Mutating an antibody Fv against a bacterial polymer-forming cytoskeletal protein

The target is a bacterial polymer-forming cytoskeletal protein, or possibly one domain of it. The site is a patch of isoleucine-rich strands bordered by loops that carry polar and charged residues.

Target sequence: MKASPRTISIINKGCHLEGNFDFKGYLIVAGTLKGTLNADTVITEEGSTITATITSTFLTVAGAFRGEITTTDTLTLLKTSDVSACIRCGKLIIEEGCTVNGKICALPRRS

Starting heavy and light chains: VH: QVQLQQPGAELVKPGASVKLSCKASGYIFDGDSIHWVKQRPGHGLEWIGEIKPYKGTTNYNEKIQKKATLTADKSSSTAFMQLSSLTSEDSAVYYCARSYLLPFFDVWGAGTTVTVSS VL: DILLTQSPAILSVSPGERVSFSCRASQSVENRVHWYQQRTNGSPRLLIKYVTLSSSGIPSRFSGSGSGTDFTLSINSVESEDIANYYCQQSYSGPLTFGSGTKLEIK

Predicted starting complex, target first:
Amino acid sequence: MKASPRTISIINKGCHLEGNFDFKGYLIVAGTLKGTLNADTVITEEGSTITATITSTFLTVAGAFRGEITTTDTLTLLKTSDVSACIRCGKLIIEEGCTVNGKICALPRRS
Amino acid sequence: QVQLQQPGAELVKPGASVKLSCKASGYIFDGDSIHWVKQRPGHGLEWIGEIKPYKGTTNYNEKIQKKATLTADKSSSTAFMQLSSLTSEDSAVYYCARSYLLPFFDVWGAGTTVTVSS
Amino acid sequence: DILLTQSPAILSVSPGERVSFSCRASQSVENRVHWYQQRTNGSPRLLIKYVTLSSSGIPSRFSGSGSGTDFTLSINSVESEDIANYYCQQSYSGPLTFGSGTKLEIK
Repeated sequence: MKASPRTISIINKGCHLEGNFDFKGYLIVAGTLKGTLNADTVITEEGSTITATITSTFLTVAGAFRGEITTTDTLTLLKTSDVSACIRCGKLIIEEGCTVNGKICALPRRS
Repeated sequence: QVQLQQPGAELVKPGASVKLSCKASGYIFDGDSIHWVKQRPGHGLEWIGEIKPYKGTTNYNEKIQKKATLTADKSSSTAFMQLSSLTSEDSAVYYCARSYLLPFFDVWGAGTTVTVSS
Repeated sequence: DILLTQSPAILSVSPGERVSFSCRASQSVENRVHWYQQRTNGSPRLLIKYVTLSSSGIPSRFSGSGSGTDFTLSINSVESEDIANYYCQQSYSGPLTFGSGTKLEIK
């Protein structure tokens, strides 16, 4: 028995989107996004620009981000990322070389 | 940046086994997989399988699962593929390649050329 | 297994020309197609992921399009360094499979 592949949505380079977005599965952001974003797993590409309130289970950042991040499991900041945000996450992984400004709070685990 | 290092060549006899290495130079994230790909002239690129080094879990191409065994040594950041019961059909270049979270290969080794001859 | 058919096996073009590489899947793979370049005596290099996303450091002359079963890699102005074999790969269903390849030659 094989599980169906998860949905993969892509906001490519050159896209400039503003609004309230809900995605299932994976979202890859290579373009520019502004507003609110709810998704399961978000991966931002080098050169992307996001100004948003983001809620996700997983987030990997390689581009520019400003706003608010709530990542219930793992937030990973890659060396090319430039993040200015209020961050709430369960686990934070920061690769050497990234730029991070703002507040960082760990989410409490359910117990 | 992650680089994958492979020995250039292996000469082996028919019926023998060979263990190919793939050493990662750089950080390996939880979520990485090391894949193995066979390339023969006239047969293109064939995916052999993958191993997730942190958990040790493997996933094989069903058609060639008996031929290859994938292992990893986390302490040395090295993945291995053992090929058993070698025949001339196993003569090929074998690449290791990395995926992170999603199944495309963003880093490749230079490949090991395996030659099976008597 | 999902078969990826690339045609033609060889493309021969002049420098500066536009070239397109075709990849056809035996069933829908949605947008789960990736493209690789392999120069003679080299290892594959990721060019495009998920049909349209360029990998880091890839020249802008490379682009991709398609969906479902039909996919295209394009070079809008071929350069001599582009002489290579080009492969598509699907990641929709296991086992992962590669296309048969198209060799680009410069006349």

Numbering runs sequentially along each chain and follows no antibody scheme. All structures and outcomes here are computed predictions, and none was measured at the bench.

At the start, heavy-chain Leu102 and light-chain Tyr50 and Leu53 covered a hydrophobic patch formed by target Ile8, Ile10, Tyr26, Ile28 and Ile43. Beside it, light-chain Lys49 made a salt bridge with target Glu45. The starting design served as the current lead until a variant outperformed it.

Trial 1. Heavy-chain Tyr100 went to Phe and light-chain Leu53 to Ile. In a word, the predicted result was worse, and by a lot. Tyr100 had grazed target Thr60 and Thr76, while Leu53 had rested on target Ile10 and Ile28. The variant could not be placed reliably on the target, so contacts do not explain why two conservative mutations cost so much.

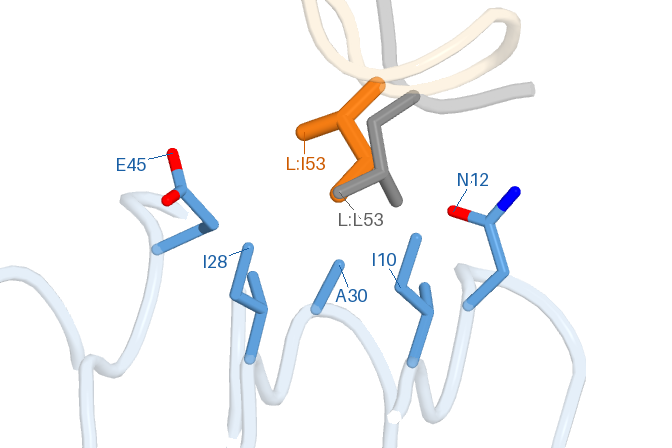
Light-chain Leu53 to Ile near target Ile10, Ile28 and Glu45, with the old side chain gray, the new one orange and target residues blue. Dashes in these pictures mark polar contacts in a single prediction; a bond that most other predictions lack is treated as absent in the text.

Trial 2. Given light-chain Arg32 to Tyr, Leu53 to Glu and Ser54 to Tyr, the model expected greatly diminished binding. Arg32 had hydrogen-bonded to the backbone of target Arg6 and leaned on Ile8, whereas Ser54 had no lasting contact. Again no dependable pose emerged. Putting a carboxylate where Leu53 covered two isoleucines was a plausible cause, though it was not tested alone.

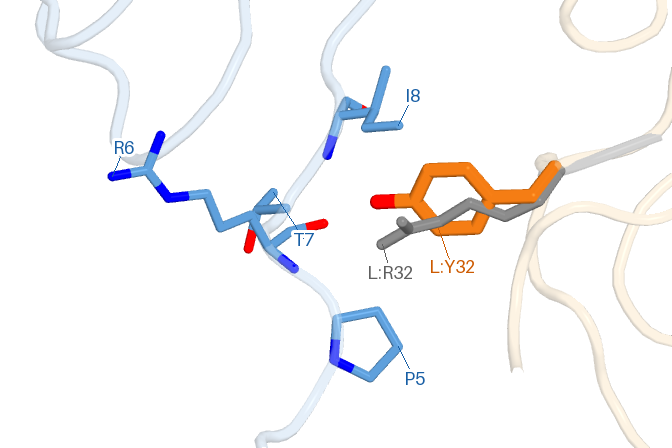
Light-chain Arg32 to Tyr, overlaid on the earlier design's pose, near target Pro5, Arg6 and Ile8.

Trial 3. Heavy-chain Tyr100 to Phe, with light-chain Arg32 to His and Gly94 to Asp, appeared in this model to leave the Fv better at binding. Phe100, lacking the hydroxyl, settled against target Thr60, and heavy-chain Phe29 picked up target Leu78 and Glu95. His32 only brushed target Pro5, Arg6 and Ile8, and Asp94 lost glycine's faint contact with target Lys2. The added heavy-chain packing may have outweighed those losses. This became the current lead.

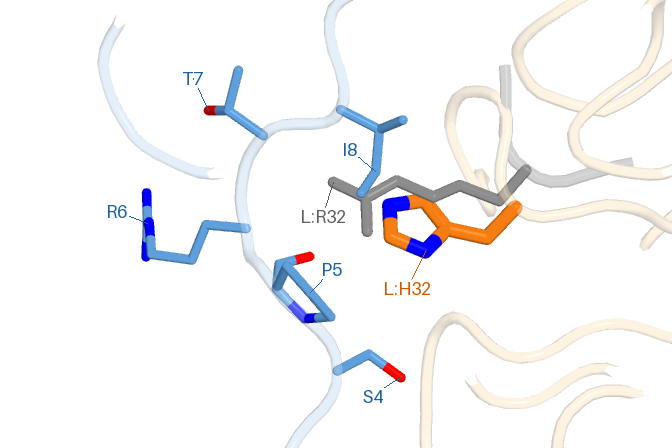
Light-chain Arg32 to His beside target Pro5, Arg6 and Ile8.

Trial 4. With light-chain Thr52 to Val and Ser93 to Asp, predicted affinity rose above the current lead's. Thr52 had by then been only skimming target Asn12. Valine, similar in shape but nonpolar, packed against target Ile10 and hydrogen-bonded to Asn12 through its backbone. Heavy-chain Leu101 also gained target Thr60. Position 93 made no steady contact either way, so valine seemed the likelier contributor. Both mutations were kept.

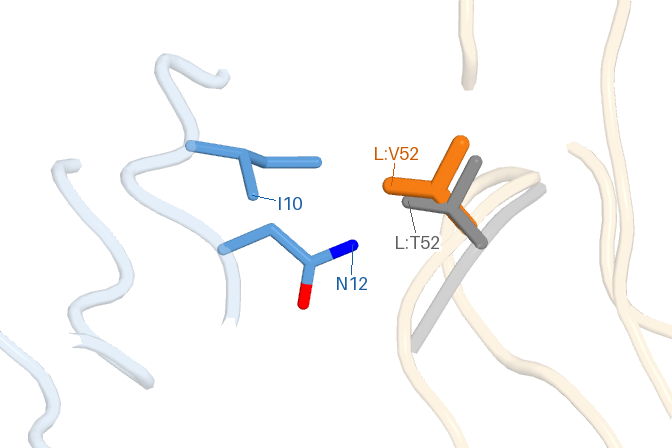
Light-chain Thr52 to Val beside target Ile10 and Asn12.

Trial 5. One would expect the variant with heavy-chain Asp32 to Tyr and light-chain Leu53 to Ile to bind about as tightly as the current lead. Tyr32 made a new hydrogen bond to target Glu95, and Ile53 kept target Ile10 and Ile28 while adding Glu45. However, heavy-chain Phe29 let go of Glu95, and heavy-chain Leu101 traded target Thr60 for Ile43. Gains and losses apparently cancelled, and neither mutation was kept.

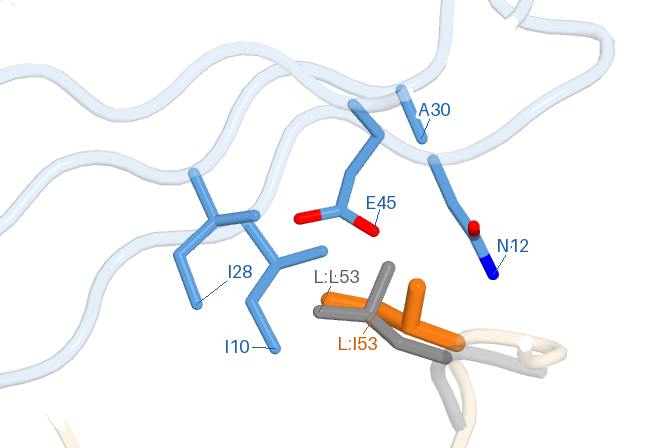
Light-chain Leu53 to Ile among target Ile10, Ile28 and Glu45.

Trial 6. Light-chain Tyr50 to His and Val52 to Thr, placed in the current lead, shifted predicted binding sharply for the worse. His50 retained tyrosine's contacts with target Ile8 and Ile28 and added Ile10. Thr52 lost both the Ile10 packing and the backbone bond to target Asn12. Heavy-chain contacts were reshuffled too. The loss fitted a preference for valine at 52, though the more polar histidine may have shared the blame.

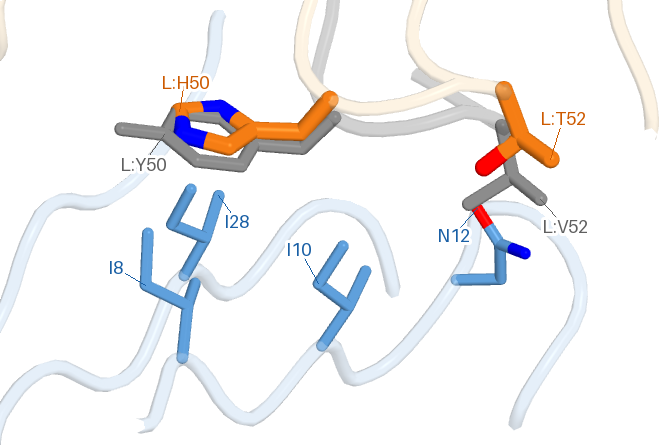
Light-chain Tyr50 to His and Val52 to Thr near target Ile8, Ile10, Asn12 and Ile28.

Trial 7. If I had to sum up the prediction for heavy-chain Gly31 to Leu, Asp32 to Tyr and Leu101 to Pro, I would say better. Leu31 reached target Thr76, which glycine had not, Tyr32 grazed target Leu78, and Pro101 sat on target Ile43 where leucine had used Thr60. The backbone of heavy-chain Gly26 bonded to target Lys79, and heavy-chain Ile28 replaced Phe29 against target Glu95. Broader coverage by CDR-H1 probably helped, and all three mutations entered the current lead.

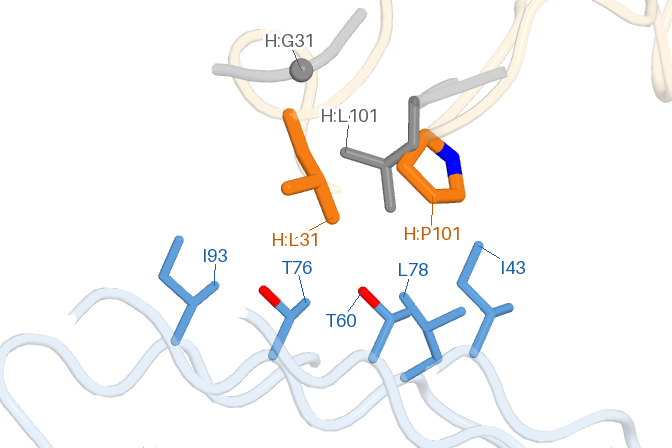
Heavy-chain Leu101 to Pro and Gly31 to Leu near target Ile43, Thr60, Thr76 and Leu78.

Trial 8. Given heavy-chain Leu31 to Met, Phe100 to Arg and Leu102 to Phe, the model expected diminished binding. Met31 held on to target Thr76, and Phe102 added target Ile8 to leucine's Tyr26 and Ile43. Arg100 hardly reached target Thr60 and Thr76, whereas phenylalanine had been packing against Thr76. I suspect a flexible, charged side chain covered these threonines less well than a nonpolar ring.

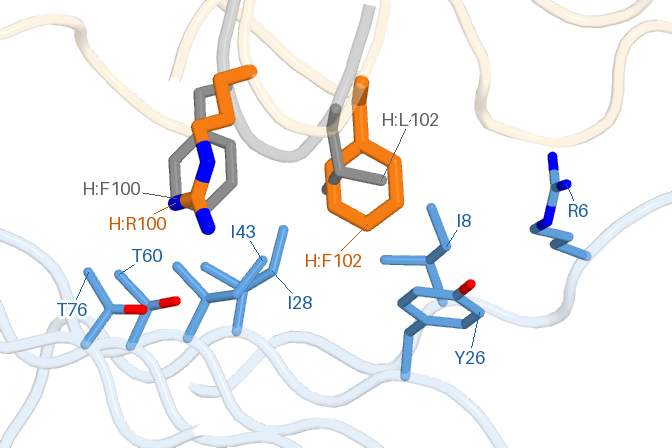
Heavy-chain Leu102 to Phe and Phe100 to Arg near target Ile8, Tyr26, Ile43, Thr60 and Thr76.

Trial 9. Heavy-chain Gly26 to Pro, with light-chain Leu53 to Ser and Tyr92 to Arg, appeared in this model to leave the Fv far worse at binding. Pro26 lost the backbone bond to target Lys79, while Arg92 kept tyrosine's contact with target Pro5. Ser53 hydrogen-bonded to target Glu45 but gave up Ile10 and Ile28. Although heavy-chain Leu102 and light-chain Tyr50 took up contacts with those isoleucines, this apparently did not compensate.

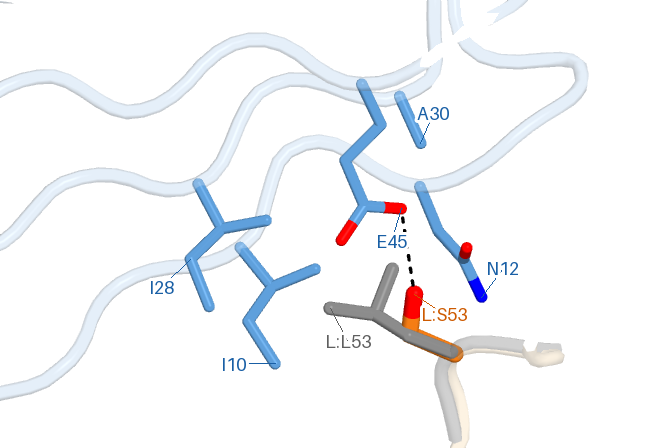
Light-chain Leu53 to Ser near target Ile10, Ile28 and Glu45.

Trial 10. With heavy-chain Tyr27 to Gln and Pro101 to Gln, plus light-chain Tyr50 to Gln, predicted affinity stayed about level with the current lead's. Gln27, like tyrosine, only brushed target Glu95. Gln101 kept target Ile43 and added a hydrogen bond to Thr60, and heavy-chain Tyr32 bonded to Glu95. These gains perhaps offset Gln50's much looser contact with target Ile8 and Ile28. The current lead stood.

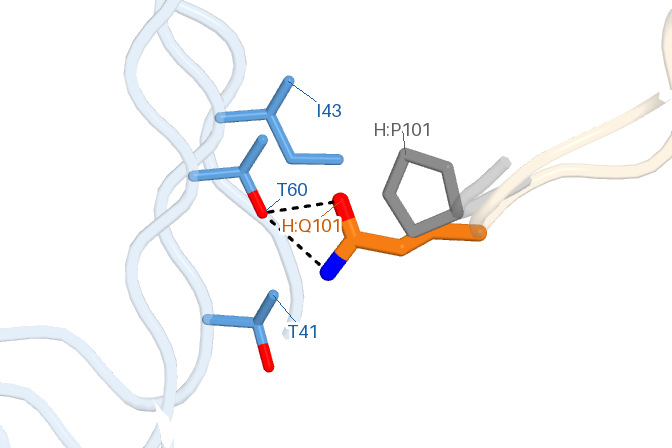
Heavy-chain Pro101 to Gln beside target Thr41, Ile43 and Thr60.

Trial 11. One would expect the variant with light-chain Lys49 to Gln, Val52 to Asp and Leu53 to Ser to bind far more weakly than the current lead. No trustworthy pose was found. The mutations removed the charge that paired with target Glu45 and put polar groups where two aliphatic side chains had covered target Ile10 and Ile28. Any of these could have mattered.

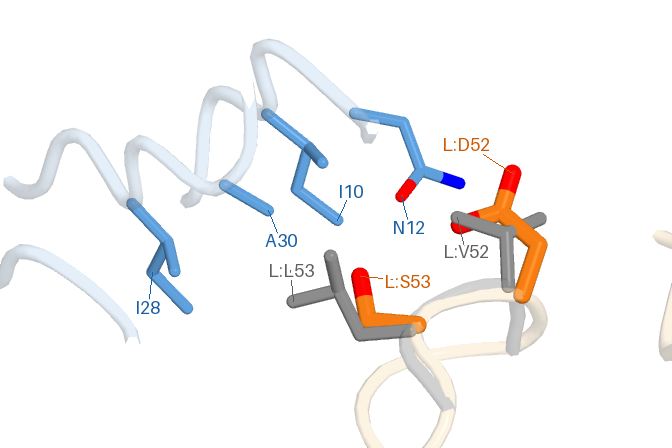
Light-chain Leu53 to Ser and Val52 to Asp, overlaid on the earlier design's pose, near target Ile10, Asn12 and Ile28.

Trial 12. Heavy-chain Tyr27 to Arg, with light-chain Glu30 to Ser and Leu53 to Pro, shifted predicted binding very unfavorably. The model could not settle on a pose. Tyr27 and Glu30 had only grazed target Glu95 and Arg6, respectively, so suspicion fell on position 53. Proline is nonpolar, but it is short and restricts the backbone, and may have been unable to cover target Ile10 and Ile28.

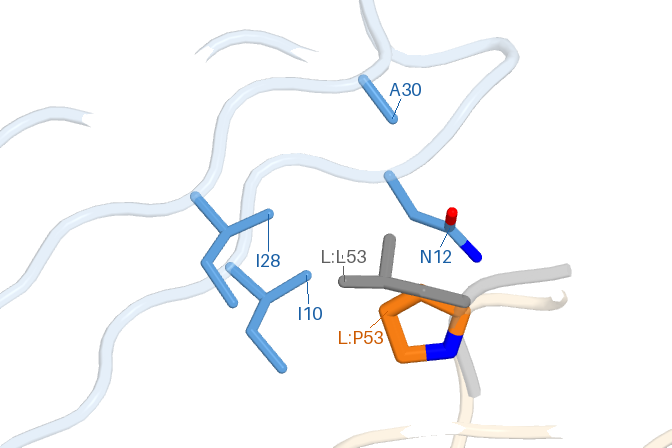
Light-chain Leu53 to Pro, overlaid on the earlier design's pose, near target Ile10 and Ile28.

Trial 13. For heavy-chain Thr57 to Lys and light-chain Leu53 to Ile, my one-word summary of the prediction would be neutral. Position 57 had no steady target contact before or after. Ile53 again preserved the packing on target Ile10 and Ile28 and added Glu45. Isoleucine thus looked acceptable in this background, leaving trial 1 unexplained. Neither mutation was kept.

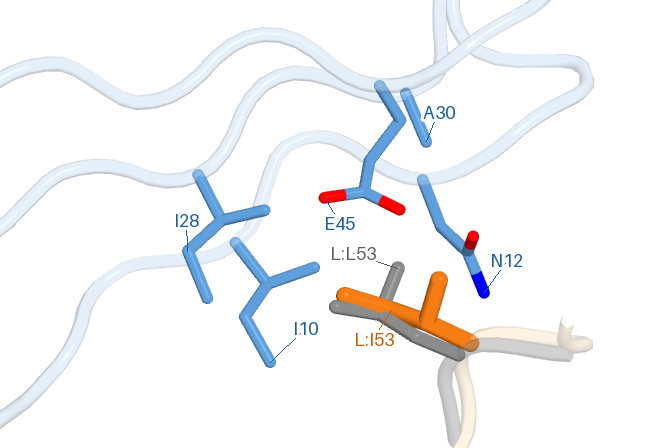
Light-chain Leu53 to Ile alongside target Ile10, Ile28 and Glu45.

Trial 14. Given heavy-chain Tyr54 to Asp and Lys55 to Ser, the model expected essentially unaltered binding. Neither CDR-H2 position engaged the target before or after, which probably explained why such large chemical changes went unfelt. The current lead stayed.

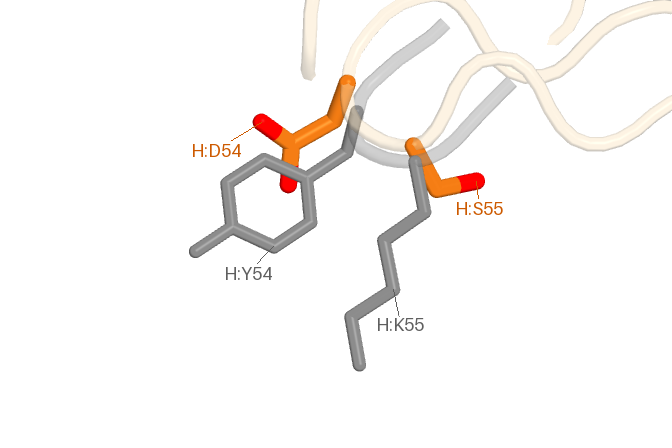
Heavy-chain Tyr54 to Asp and Lys55 to Ser, with no target residue close enough to draw.

Trial 15. Heavy-chain Lys55 to Ser and light-chain Val29 to Ile appeared in this model to leave the Fv no better or worse at binding. None of the old or new side chains made lasting target contact, and the mutations were not kept.

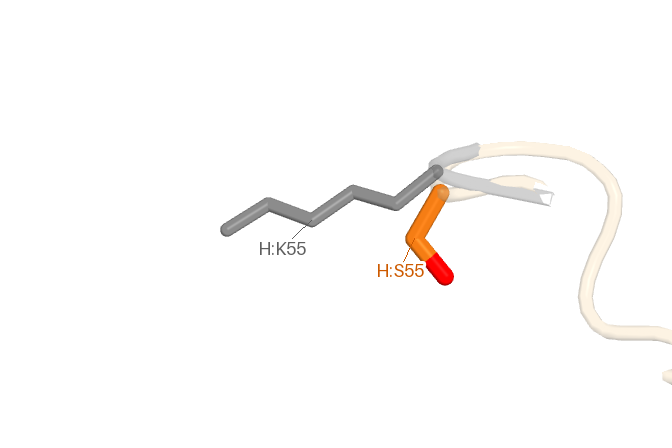
Heavy-chain Lys55 to Ser, with no target residue near enough to show.

The best design came from trial 7 and was predicted to bind far better than the start, with a confidently modelled interface. It carried heavy-chain Leu31, Tyr32, Phe100 and Pro101, and light-chain His32, Val52, Asp93 and Asp94.

Final sequences: VH: QVQLQQPGAELVKPGASVKLSCKASGYIFDLYSIHWVKQRPGHGLEWIGEIKPYKGTTNYNEKIQKKATLTADKSSSTAFMQLSSLTSEDSAVYYCARSFPLPFFDVWGAGTTVTVSS VL: DILLTQSPAILSVSPGERVSFSCRASQSVENHVHWYQQRTNGSPRLLIKYVVLSSSGIPSRFSGSGSGTDFTLSINSVESEDIANYYCQQSYDDPLTFGSGTKLEIK

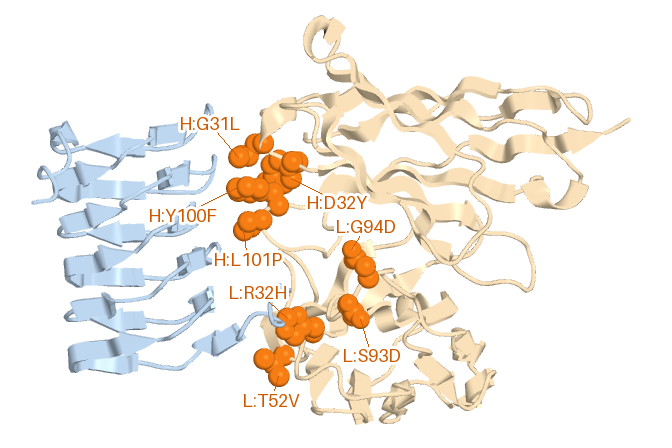
The whole final complex, with the target pale blue, the binder pale orange and side chains that differ from the start as orange spheres.

The predictions favored nonpolar cover for the target's isoleucine patch: valine at light-chain 52 on Ile10, leucine or isoleucine at light-chain 53 on Ile10 and Ile28, and heavy-chain Leu102 on Tyr26 and Ile43. Light-chain Tyr50 covered Ile8 and Ile28, though glutamine was tolerated there and at heavy-chain 101 when introduced together. The favored design extended this packing with heavy-chain Pro101 on target Ile43, and heavy-chain Leu31 and Phe100 on target Thr76.

Polar contacts lined the rim. Light-chain Lys49 and Ser56 met target Glu45 and Glu46, light-chain Asn31 and His32 bonded to the backbone of target Ile8 and Arg6, and heavy-chain Gly26 reached target Lys79.

The predictions argued against polar residues at light-chain 52 or 53, proline at 53 and, more tentatively, arginine at heavy-chain 100 or proline at heavy-chain 26. The CDR-H2 mutations tried offered nothing. Since every trial combined mutations, these preferences remain inferences.